# Refining a nanobody against a HEAT repeat protein

The target is a HEAT repeat domain-containing protein from a Dehalococcoidia bacterium.

Target sequence: MKDIAELTKQLGEKDSGMRRSAAELLGSTADETVIDALIPVLKDENRFVRQEAVLALKKIGGSRAAEHLTQALNTEKNEFVRDFIKMALERLQSKESASS

Starting nanobody, numbered sequentially along its chain: QVQLQESGGGLVQAGGSLRLSCAVSGSISNILVVGWYRQAPGKQREFVASIFSDGRTIYRDSVKGRFTISRDNAKNTVYLQMNSLKPEDTAVYYCNAAEVPPLRPGYDYDYWGQGTQVTVSS

Predicted starting complex, target first:
Amino acid sequence: MKDIAELTKQLGEKDSGMRRSAAELLGSTADETVIDALIPVLKDENRFVRQEAVLALKKIGGSRAAEHLTQALNTEKNEFVRDFIKMALERLQSKESASS
Amino acid sequence: QVQLQESGGGLVQAGGSLRLSCAVSGSISNILVVGWYRQAPGKQREFVASIFSDGRTIYRDSVKGRFTISRDNAKNTVYLQMNSLKPEDTAVYYCNAAEVPPLRPGYDYDYWGQGTQVTVSS
């Protein structure tokens, strides 16, 4: 299994499938330190890579993830990526309310 | 150049099950993801589930645990098994296939089926 440093490097690969896979695996680490690596992926040229970054941030959770997803929603043009962002924010808002 | 044919819709009572099929044909070598979307009257089309060529599956939270997406490579067909159906699942269900080619600047190519009606009565 690749570690966080190797997966973060993979986010820069030319092949979008490799970038999507790296975003998925980083999200599975459940480690808030990976949020910083995922933020630029929200602007990836490939929409499926952006979708996976959204899902990864949703999985990690926390107020930082929610903040960056809110910002991404303001600039994202693709309707399906926007739907993923809205679902993620709805989930994270629900978790935050239950925790408070 | 990619054709999608949905089937399996119909009328079913709440709690029941349906299996939707999406047969994919044509120039399919660059189709990296096949998914299901749905649209109820007066609502925006929404994502339901998808399956990537590497086997990754993604589900909308409201259907996770009730719906299962799967693929039969021999038939080039993607299935959506829908269990524990609720009236809220009533919609036209659309199959979608998308290309994810490397270095195709500026364009996403989506292919859409014509849709199949699913009606869940209470």

Every structure and outcome here is predicted from computer models of the binder with its target, and none is measured.

## Round 1

The replacement p.Asp108Phe is predicted to destabilize the complex. In the binder's CDR3 loop, Asp108 lies at the edge of contact with target Arg47 and Asn78, whereas phenylalanine rests against target Asn46, Arg47 and Phe48. The added contact may not repay the loss of a negative charge near the arginine. The starting sequence remains the working design.

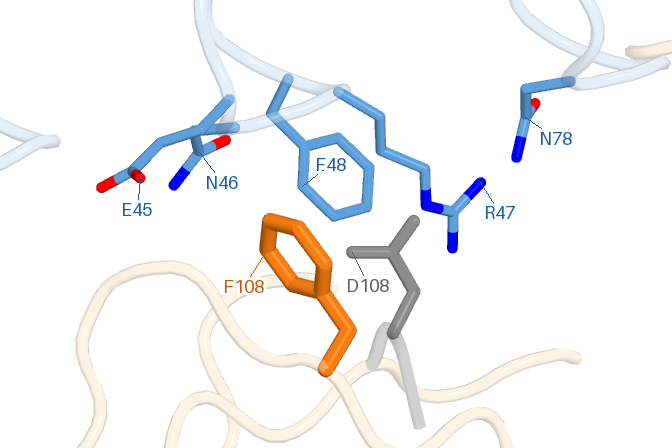
The site of p.Asp108Phe, with the old side chain gray, the new one orange, and target residues including Asn46, Arg47 and Phe48 blue. Only one of the repeated predictions is pictured each time, with dashes for its possible hydrogen bonds; the description keeps to bonds found in a majority of the models.

## Round 2

With p.Phe52Met/p.Asn96Trp/p.Leu103Ile/p.Asp108Leu, the modelled interface deteriorates sharply. The binder docks differently: its CDR2 residue 52 leaves target Arg20 and Phe48 for Glu24, while its new Trp96 and Leu108 meet target Leu25. The added hydrophobic surface may favor another patch, but no single replacement can be blamed, and all are discarded.

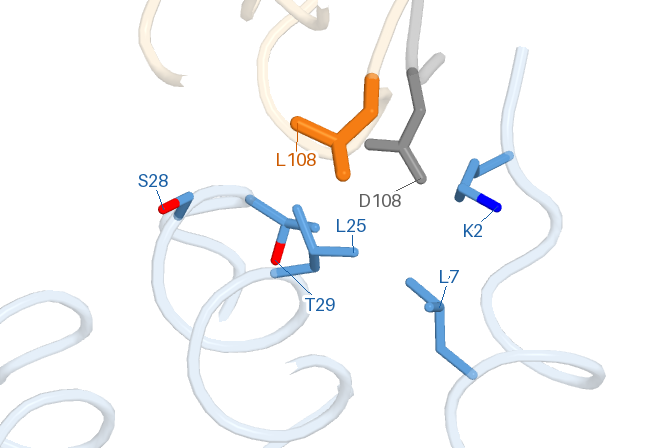
Replacement p.Asp108Leu near target Lys2, Leu25 and Thr29, with the old binder superimposed on the new pose.

## Round 3

The pair p.Ile58Tyr/p.Asp108Pro ranks far worse and is dropped. Binder Ile58, in CDR2, normally nestles against target Leu55 and Phe84, but the variant cannot be placed reliably, so its contacts are unknown. Tyrosine might crowd that hydrophobic patch, and proline both removes a charge and constrains the CDR3 backbone.

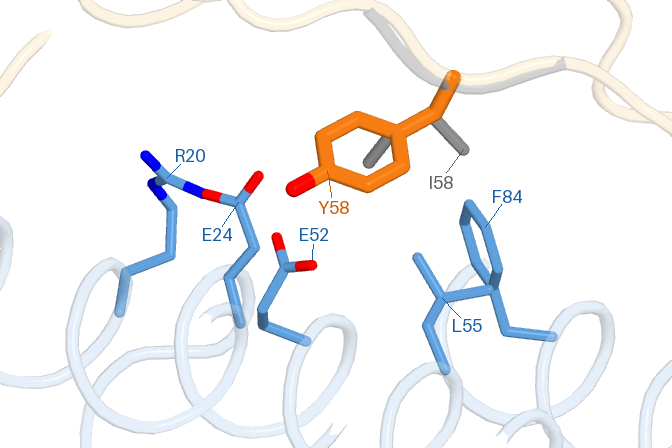
Replacement p.Ile58Tyr, overlaid on the earlier pose near target Leu55 and Phe84.

## Round 4

The predicted effect of p.Val33Trp/p.Phe52Asp/p.Val100Tyr/p.Asp108Glu is negative. Binder positions 33 and 52 give up their contact with target Phe48, which the new Tyr100 and Glu108 reach in a shifted pose. Binder Asp52 also sits near target Glu24, where the like charges probably repel. The working design is unchanged.

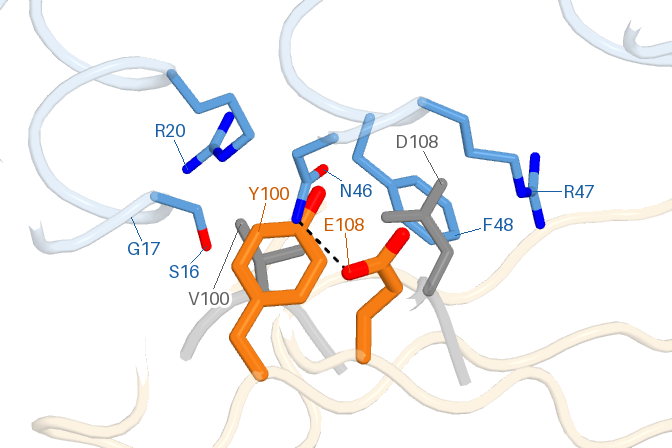
Replacements p.Val100Tyr/p.Asp108Glu near target Arg20, Asn46 and Phe48, with the old binder superimposed on the new pose.

## Round 5

Together, p.Asp54Trp/p.Ala98Ile are predicted to be very harmful. In the working design, Asp54 forms a salt bridge with target Arg20, and the small Ala98 lies against target Phe48. The variant has no dependable docking arrangement. Either the lost charge or the extra bulk could be responsible, and neither replacement is kept.

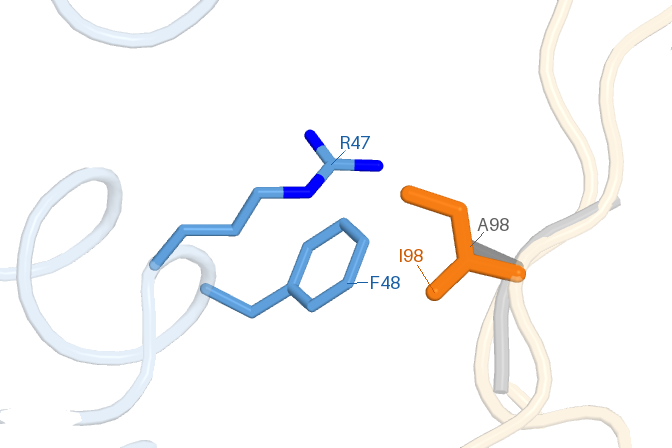
Replacement p.Ala98Ile, overlaid on the earlier pose beside target Arg47 and Phe48.

## Round 6

The set p.Phe52Met/p.Arg56Trp/p.Glu99Leu/p.Leu103Trp is predicted to destabilize the complex greatly. It removes binder Arg56, which pairs with target Glu24 and Glu52, and the binder ring that meets target Arg20 and Phe48. No trustworthy pose emerges. These CDR2 losses are plausible causes, since binder Glu99 and Leu103 have little or no contact to lose. The set is rejected.

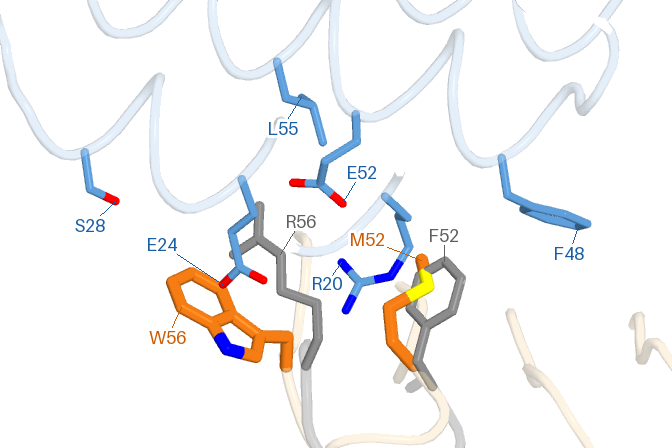
Replacements p.Phe52Met/p.Arg56Trp, overlaid on the earlier pose near target Arg20, Glu24, Phe48 and Glu52.

## Round 7

On its own, p.Thr57Ile is predicted to be helpful. Neither threonine nor isoleucine at this CDR2 position makes lasting contact with the target, so contacts do not explain the gain. An indirect effect on its binder neighbors, Arg56 and Ile58, is possible. Ile57 enters the working design.

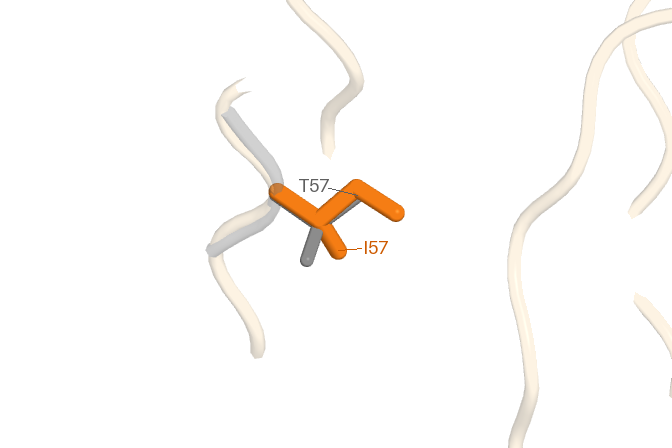
Replacement p.Thr57Ile, with no target residue near enough to be drawn.

## Round 8

The replacement p.Asp110Leu has a strongly negative predicted effect. Binder Asp110, in CDR3, forms a salt bridge with target Arg47, and with leucine there the binder's placement becomes uncertain. Leucine is similarly branched but uncharged, which suggests that the charge pair is an important anchor. Aspartate stays.

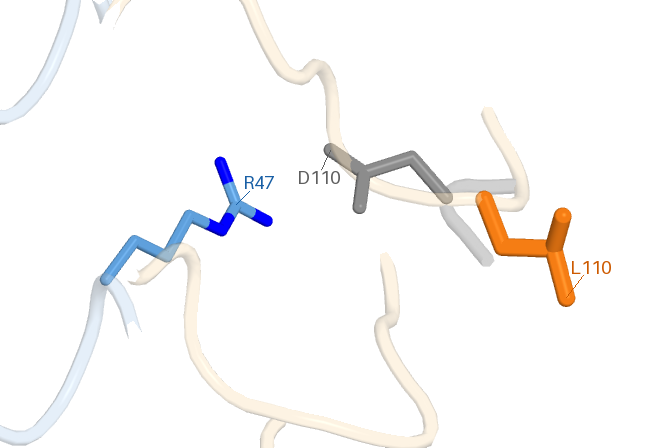
Replacement p.Asp110Leu, overlaid on the earlier pose beside target Arg47.

## Round 9

With p.Asp54Gly/p.Val100Glu/p.Arg104Pro/p.Gly106Tyr, the modelled interface improves. In CDR3, position 100 trades contact with target Phe48 for a hydrogen bond to target Asn46. Binder positions 104 and 106 previously offer little or no contact. Now Pro104 meets target Glu45, and Tyr106 spreads over target Ser16, Glu45 and Asn46.

Binder Gly54 gives up the salt bridge to target Arg20, but binder Arg56 also stops crowding that like charge. Broader CDR3 coverage may outweigh the lost bridge, although the individual effects cannot be separated. All four replacements are carried forward.

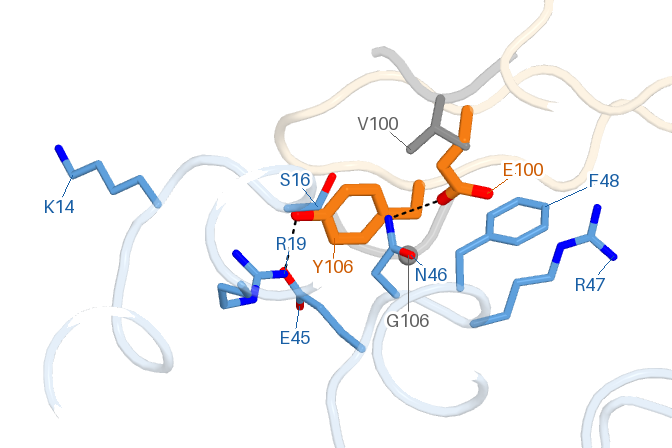
Replacements p.Val100Glu/p.Gly106Tyr among target Ser16, Glu45, Asn46 and Phe48.

## Round 10

The combination p.Val33Tyr/p.Arg56His/p.Ala98Lys/p.Asp108Trp ranks far worse and is discarded. It enlarges both small binder residues that touch target Phe48. It also removes the binder's salt-bridging Arg56 and Asp108, the latter now paired with target Arg47 in the working design. Crowding and lost charge pairing are both plausible, but the modelled pose is too uncertain to tell.

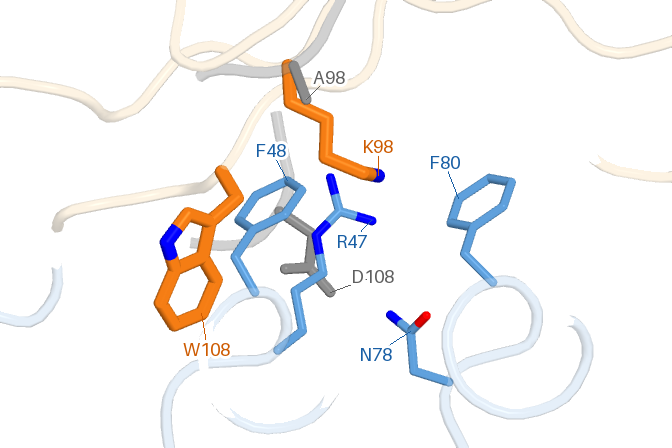
Replacements p.Ala98Lys/p.Asp108Trp, overlaid on the earlier pose near target Arg47, Phe48 and Phe80.

## Round 11

The pair p.Phe52Tyr/p.Pro101Ser is predicted to stabilize the complex. Binder Tyr52 preserves the ring contact with target Phe48 and also reaches target Arg20. Binder Ser101 just brushes target Ser16, where proline makes no lasting contact.

Elsewhere, binder Arg45 meets target Phe80, binder Leu103 meets target Asp15, and binder Tyr106 exchanges contact with target Asn46 for a hydrogen bond to the backbone of target Lys14. Removing proline may let CDR3 settle, though either replacement could drive the gain. Both join the working design.

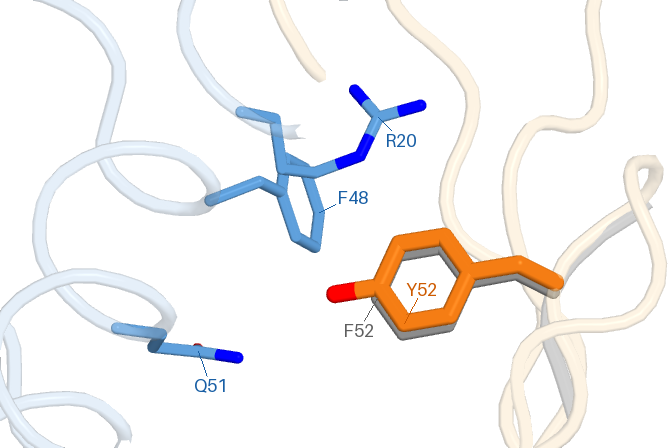
Replacement p.Phe52Tyr beside target Arg20, Phe48 and Gln51.

## Round 12

The replacement p.Ala98Tyr is predicted to be severely harmful. The methyl group of binder Ala98 already reaches target Phe48, and with tyrosine the model finds no reliable fit. The site probably lacks room, an inference consistent with the earlier sets containing isoleucine or lysine here. Alanine is retained.

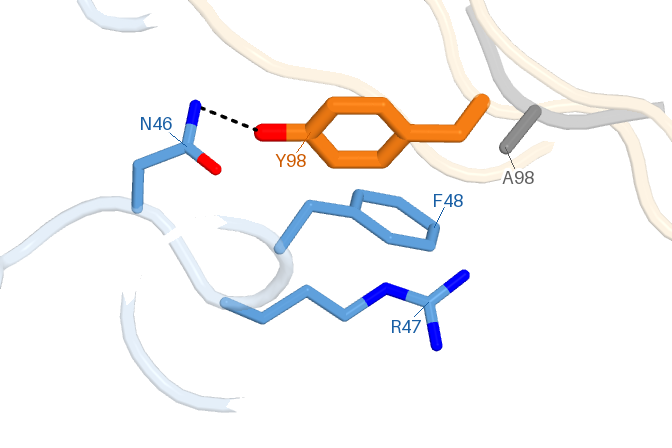
Replacement p.Ala98Tyr beside target Asn46, Arg47 and Phe48.

## Round 13

With p.Leu32Tyr/p.Asp108Lys, the design ranks far worse. In CDR1, Tyr32 keeps leucine's contacts with target Arg20 and Phe48 and adds a hydrogen bond to that arginine. Binder Lys108 still touches target Arg47, but puts a positive charge where a salt bridge stood. That reversal may outweigh the new hydrogen bonds here and in CDR3, though this round does not isolate it. Neither replacement is adopted.

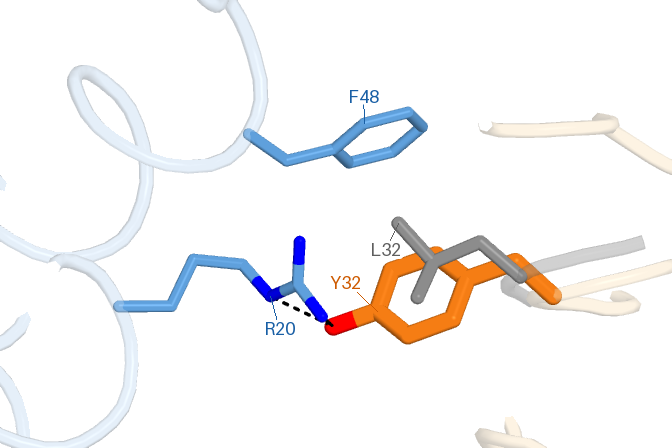
Replacement p.Leu32Tyr beside target Arg20 and Phe48.

## Round 14

The predicted effect of p.Leu32Phe/p.Arg56Leu/p.Ile58Leu/p.Ser101Asp is strongly negative. Leucine cannot reproduce the salt bridges from binder Arg56 to target Glu24 and Glu52, and at binder position 58 it alters the shape presented to target Leu55 and Phe84. Without a credible pose the cause remains open, and the working design stands.

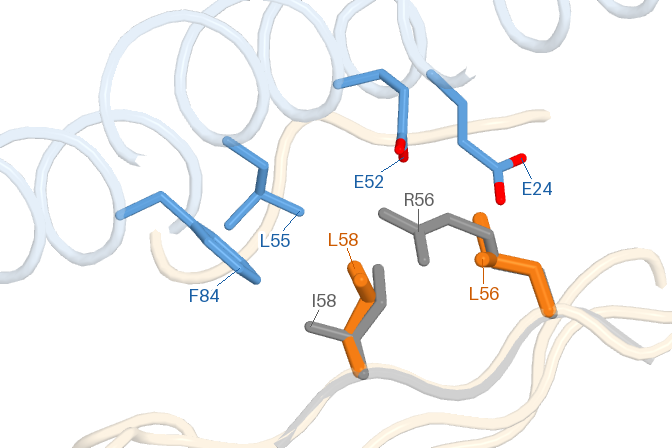
Replacements p.Arg56Leu/p.Ile58Leu, overlaid on the earlier pose near target Glu24, Glu52, Leu55 and Phe84.

## Round 15

The modelled interface deteriorates with p.Leu32Asn/p.Arg56Tyr. Binder Asn32 loses leucine's hold on target Arg20 and Phe48. Binder Tyr56 lies against target Arg20, Glu24 and Glu52 and hydrogen-bonds to the last, but a neutral ring cannot form arginine's salt bridges. Either loss could matter, and the pair is set aside.

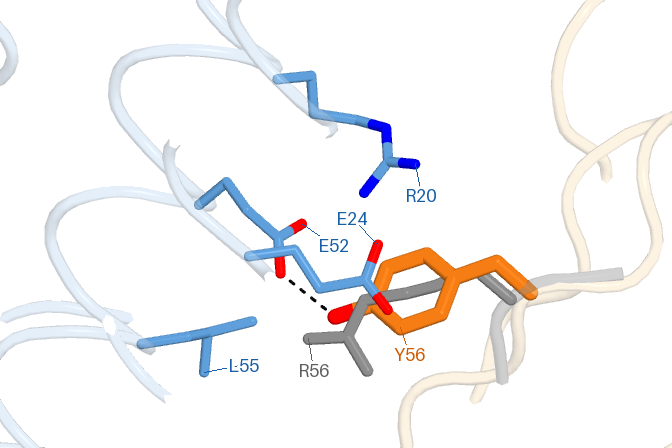
Replacement p.Arg56Tyr among target Arg20, Glu24, Glu52 and Leu55.

## Round 16

The pair p.Leu32Met/p.Tyr52Gly is predicted to be harmful. Binder Leu32 and Tyr52 both cover target Arg20 and Phe48, whereas methionine only grazes the arginine and glycine has no side chain to offer. Uncovering this patch probably accounts for the decline, so both existing residues stay.

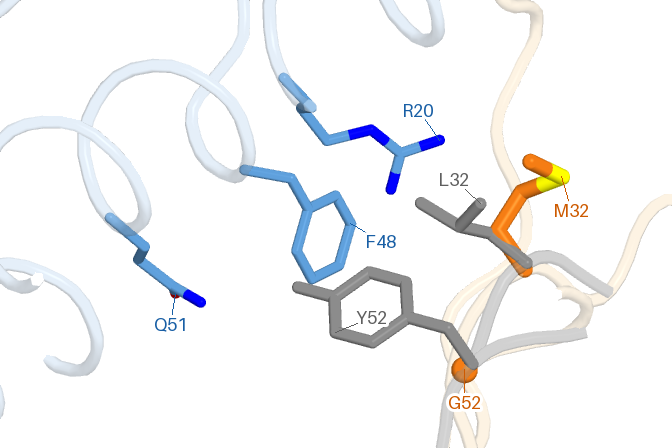
Replacements p.Leu32Met/p.Tyr52Gly near target Arg20, Phe48 and Gln51.

## Round 17

The variant p.Pro104Ser/p.Asp110Glu ranks worse. Binder Glu110 keeps the salt bridge to target Arg47 and reaches target Phe48, while binder Ser104 loses proline's contact with target Lys14. The pose shifts, hydrogen bonds to target Ser16 disappear, and binder Glu100 approaches the like-charged target Asp15. The longer acid or the loss of proline's rigidity may displace CDR3. Neither is kept.

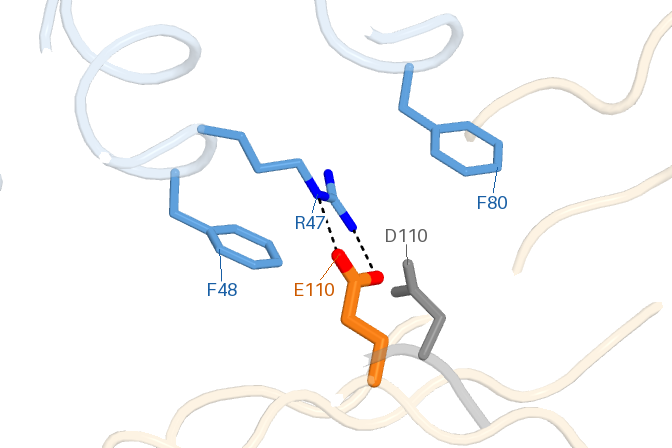
Replacement p.Asp110Glu beside target Arg47, Phe48 and Phe80.

## Round 18

Taken alone, p.Leu32Tyr is predicted to destabilize the complex. Tyrosine still touches target Phe48, but swaps leucine's packing against target Arg20 for a hydrogen bond. That arginine now lies near binder Arg56, where repulsion may offset the bond. The decline is smaller than in round 13, suggesting that p.Asp108Lys adds harm there. Leucine stays.

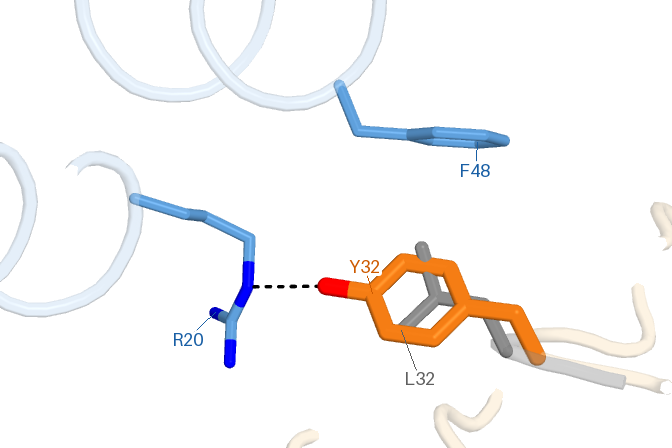
Replacement p.Leu32Tyr with target Arg20 and Phe48.

## The final design

The best design is the working design from round 11, carrying p.Phe52Tyr/p.Asp54Gly/p.Thr57Ile/p.Val100Glu/p.Pro101Ser/p.Arg104Pro/p.Gly106Tyr. It ranks far better than the start, and its interface is modelled with confidence.

Final sequence: QVQLQESGGGLVQAGGSLRLSCAVSGSISNILVVGWYRQAPGKQREFVASIYSGGRIIYRDSVKGRFTISRDNAKNTVYLQMNSLKPEDTAVYYCNAAEESPLPPYYDYDYWGQGTQVTVSS

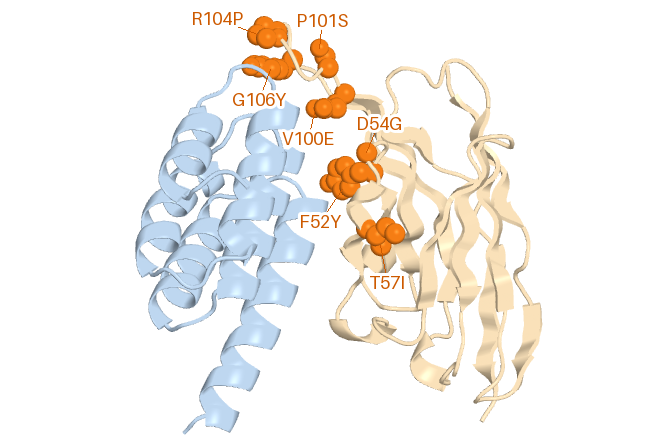
The whole final complex, with the target pale blue, the binder pale orange, and side chains that differ from the start as orange spheres.

## What this target wants from a binder

The predictions favor a close fit around target Phe48, supplied by the binder's aliphatic Leu32 and Val33, aromatic Tyr52 and small Ala98. Further packing comes largely from the framework: binder Tyr37, Arg45 and Trp112 meet target Phe80, while binder Phe47 and the CDR2 residue Ile58 cover target Phe84. These framework positions are never varied, so their value is inferred from contacts alone.

Around this core, the predictions favor complementary charges. Binder Asp108 and Asp110 pair with target Arg47, and binder Arg56 with target Glu24 and Glu52. The binder's untested Arg60 and Asp61 pair with target Asp83 and Lys58, respectively.

The favored CDR3 reaches target Lys14, Ser16, Glu45 and Asn46 through a hydrogen-bonding Glu100, a rigid Pro104 and an aromatic Tyr106, although these are supported only as a group with Gly54. Binder Ile57 is predicted to help without any lasting target contact.

The models argue against bulk at binder position 98, tyrosine at 32, and removal of the acid at 108 or 110. Variants lacking the ring at 52 or the arginine at 56 also rank worse, always alongside other replacements. An extra contact or hydrogen bond is no guarantee of a predicted gain, so weigh it against the packing and charge pairing it displaces.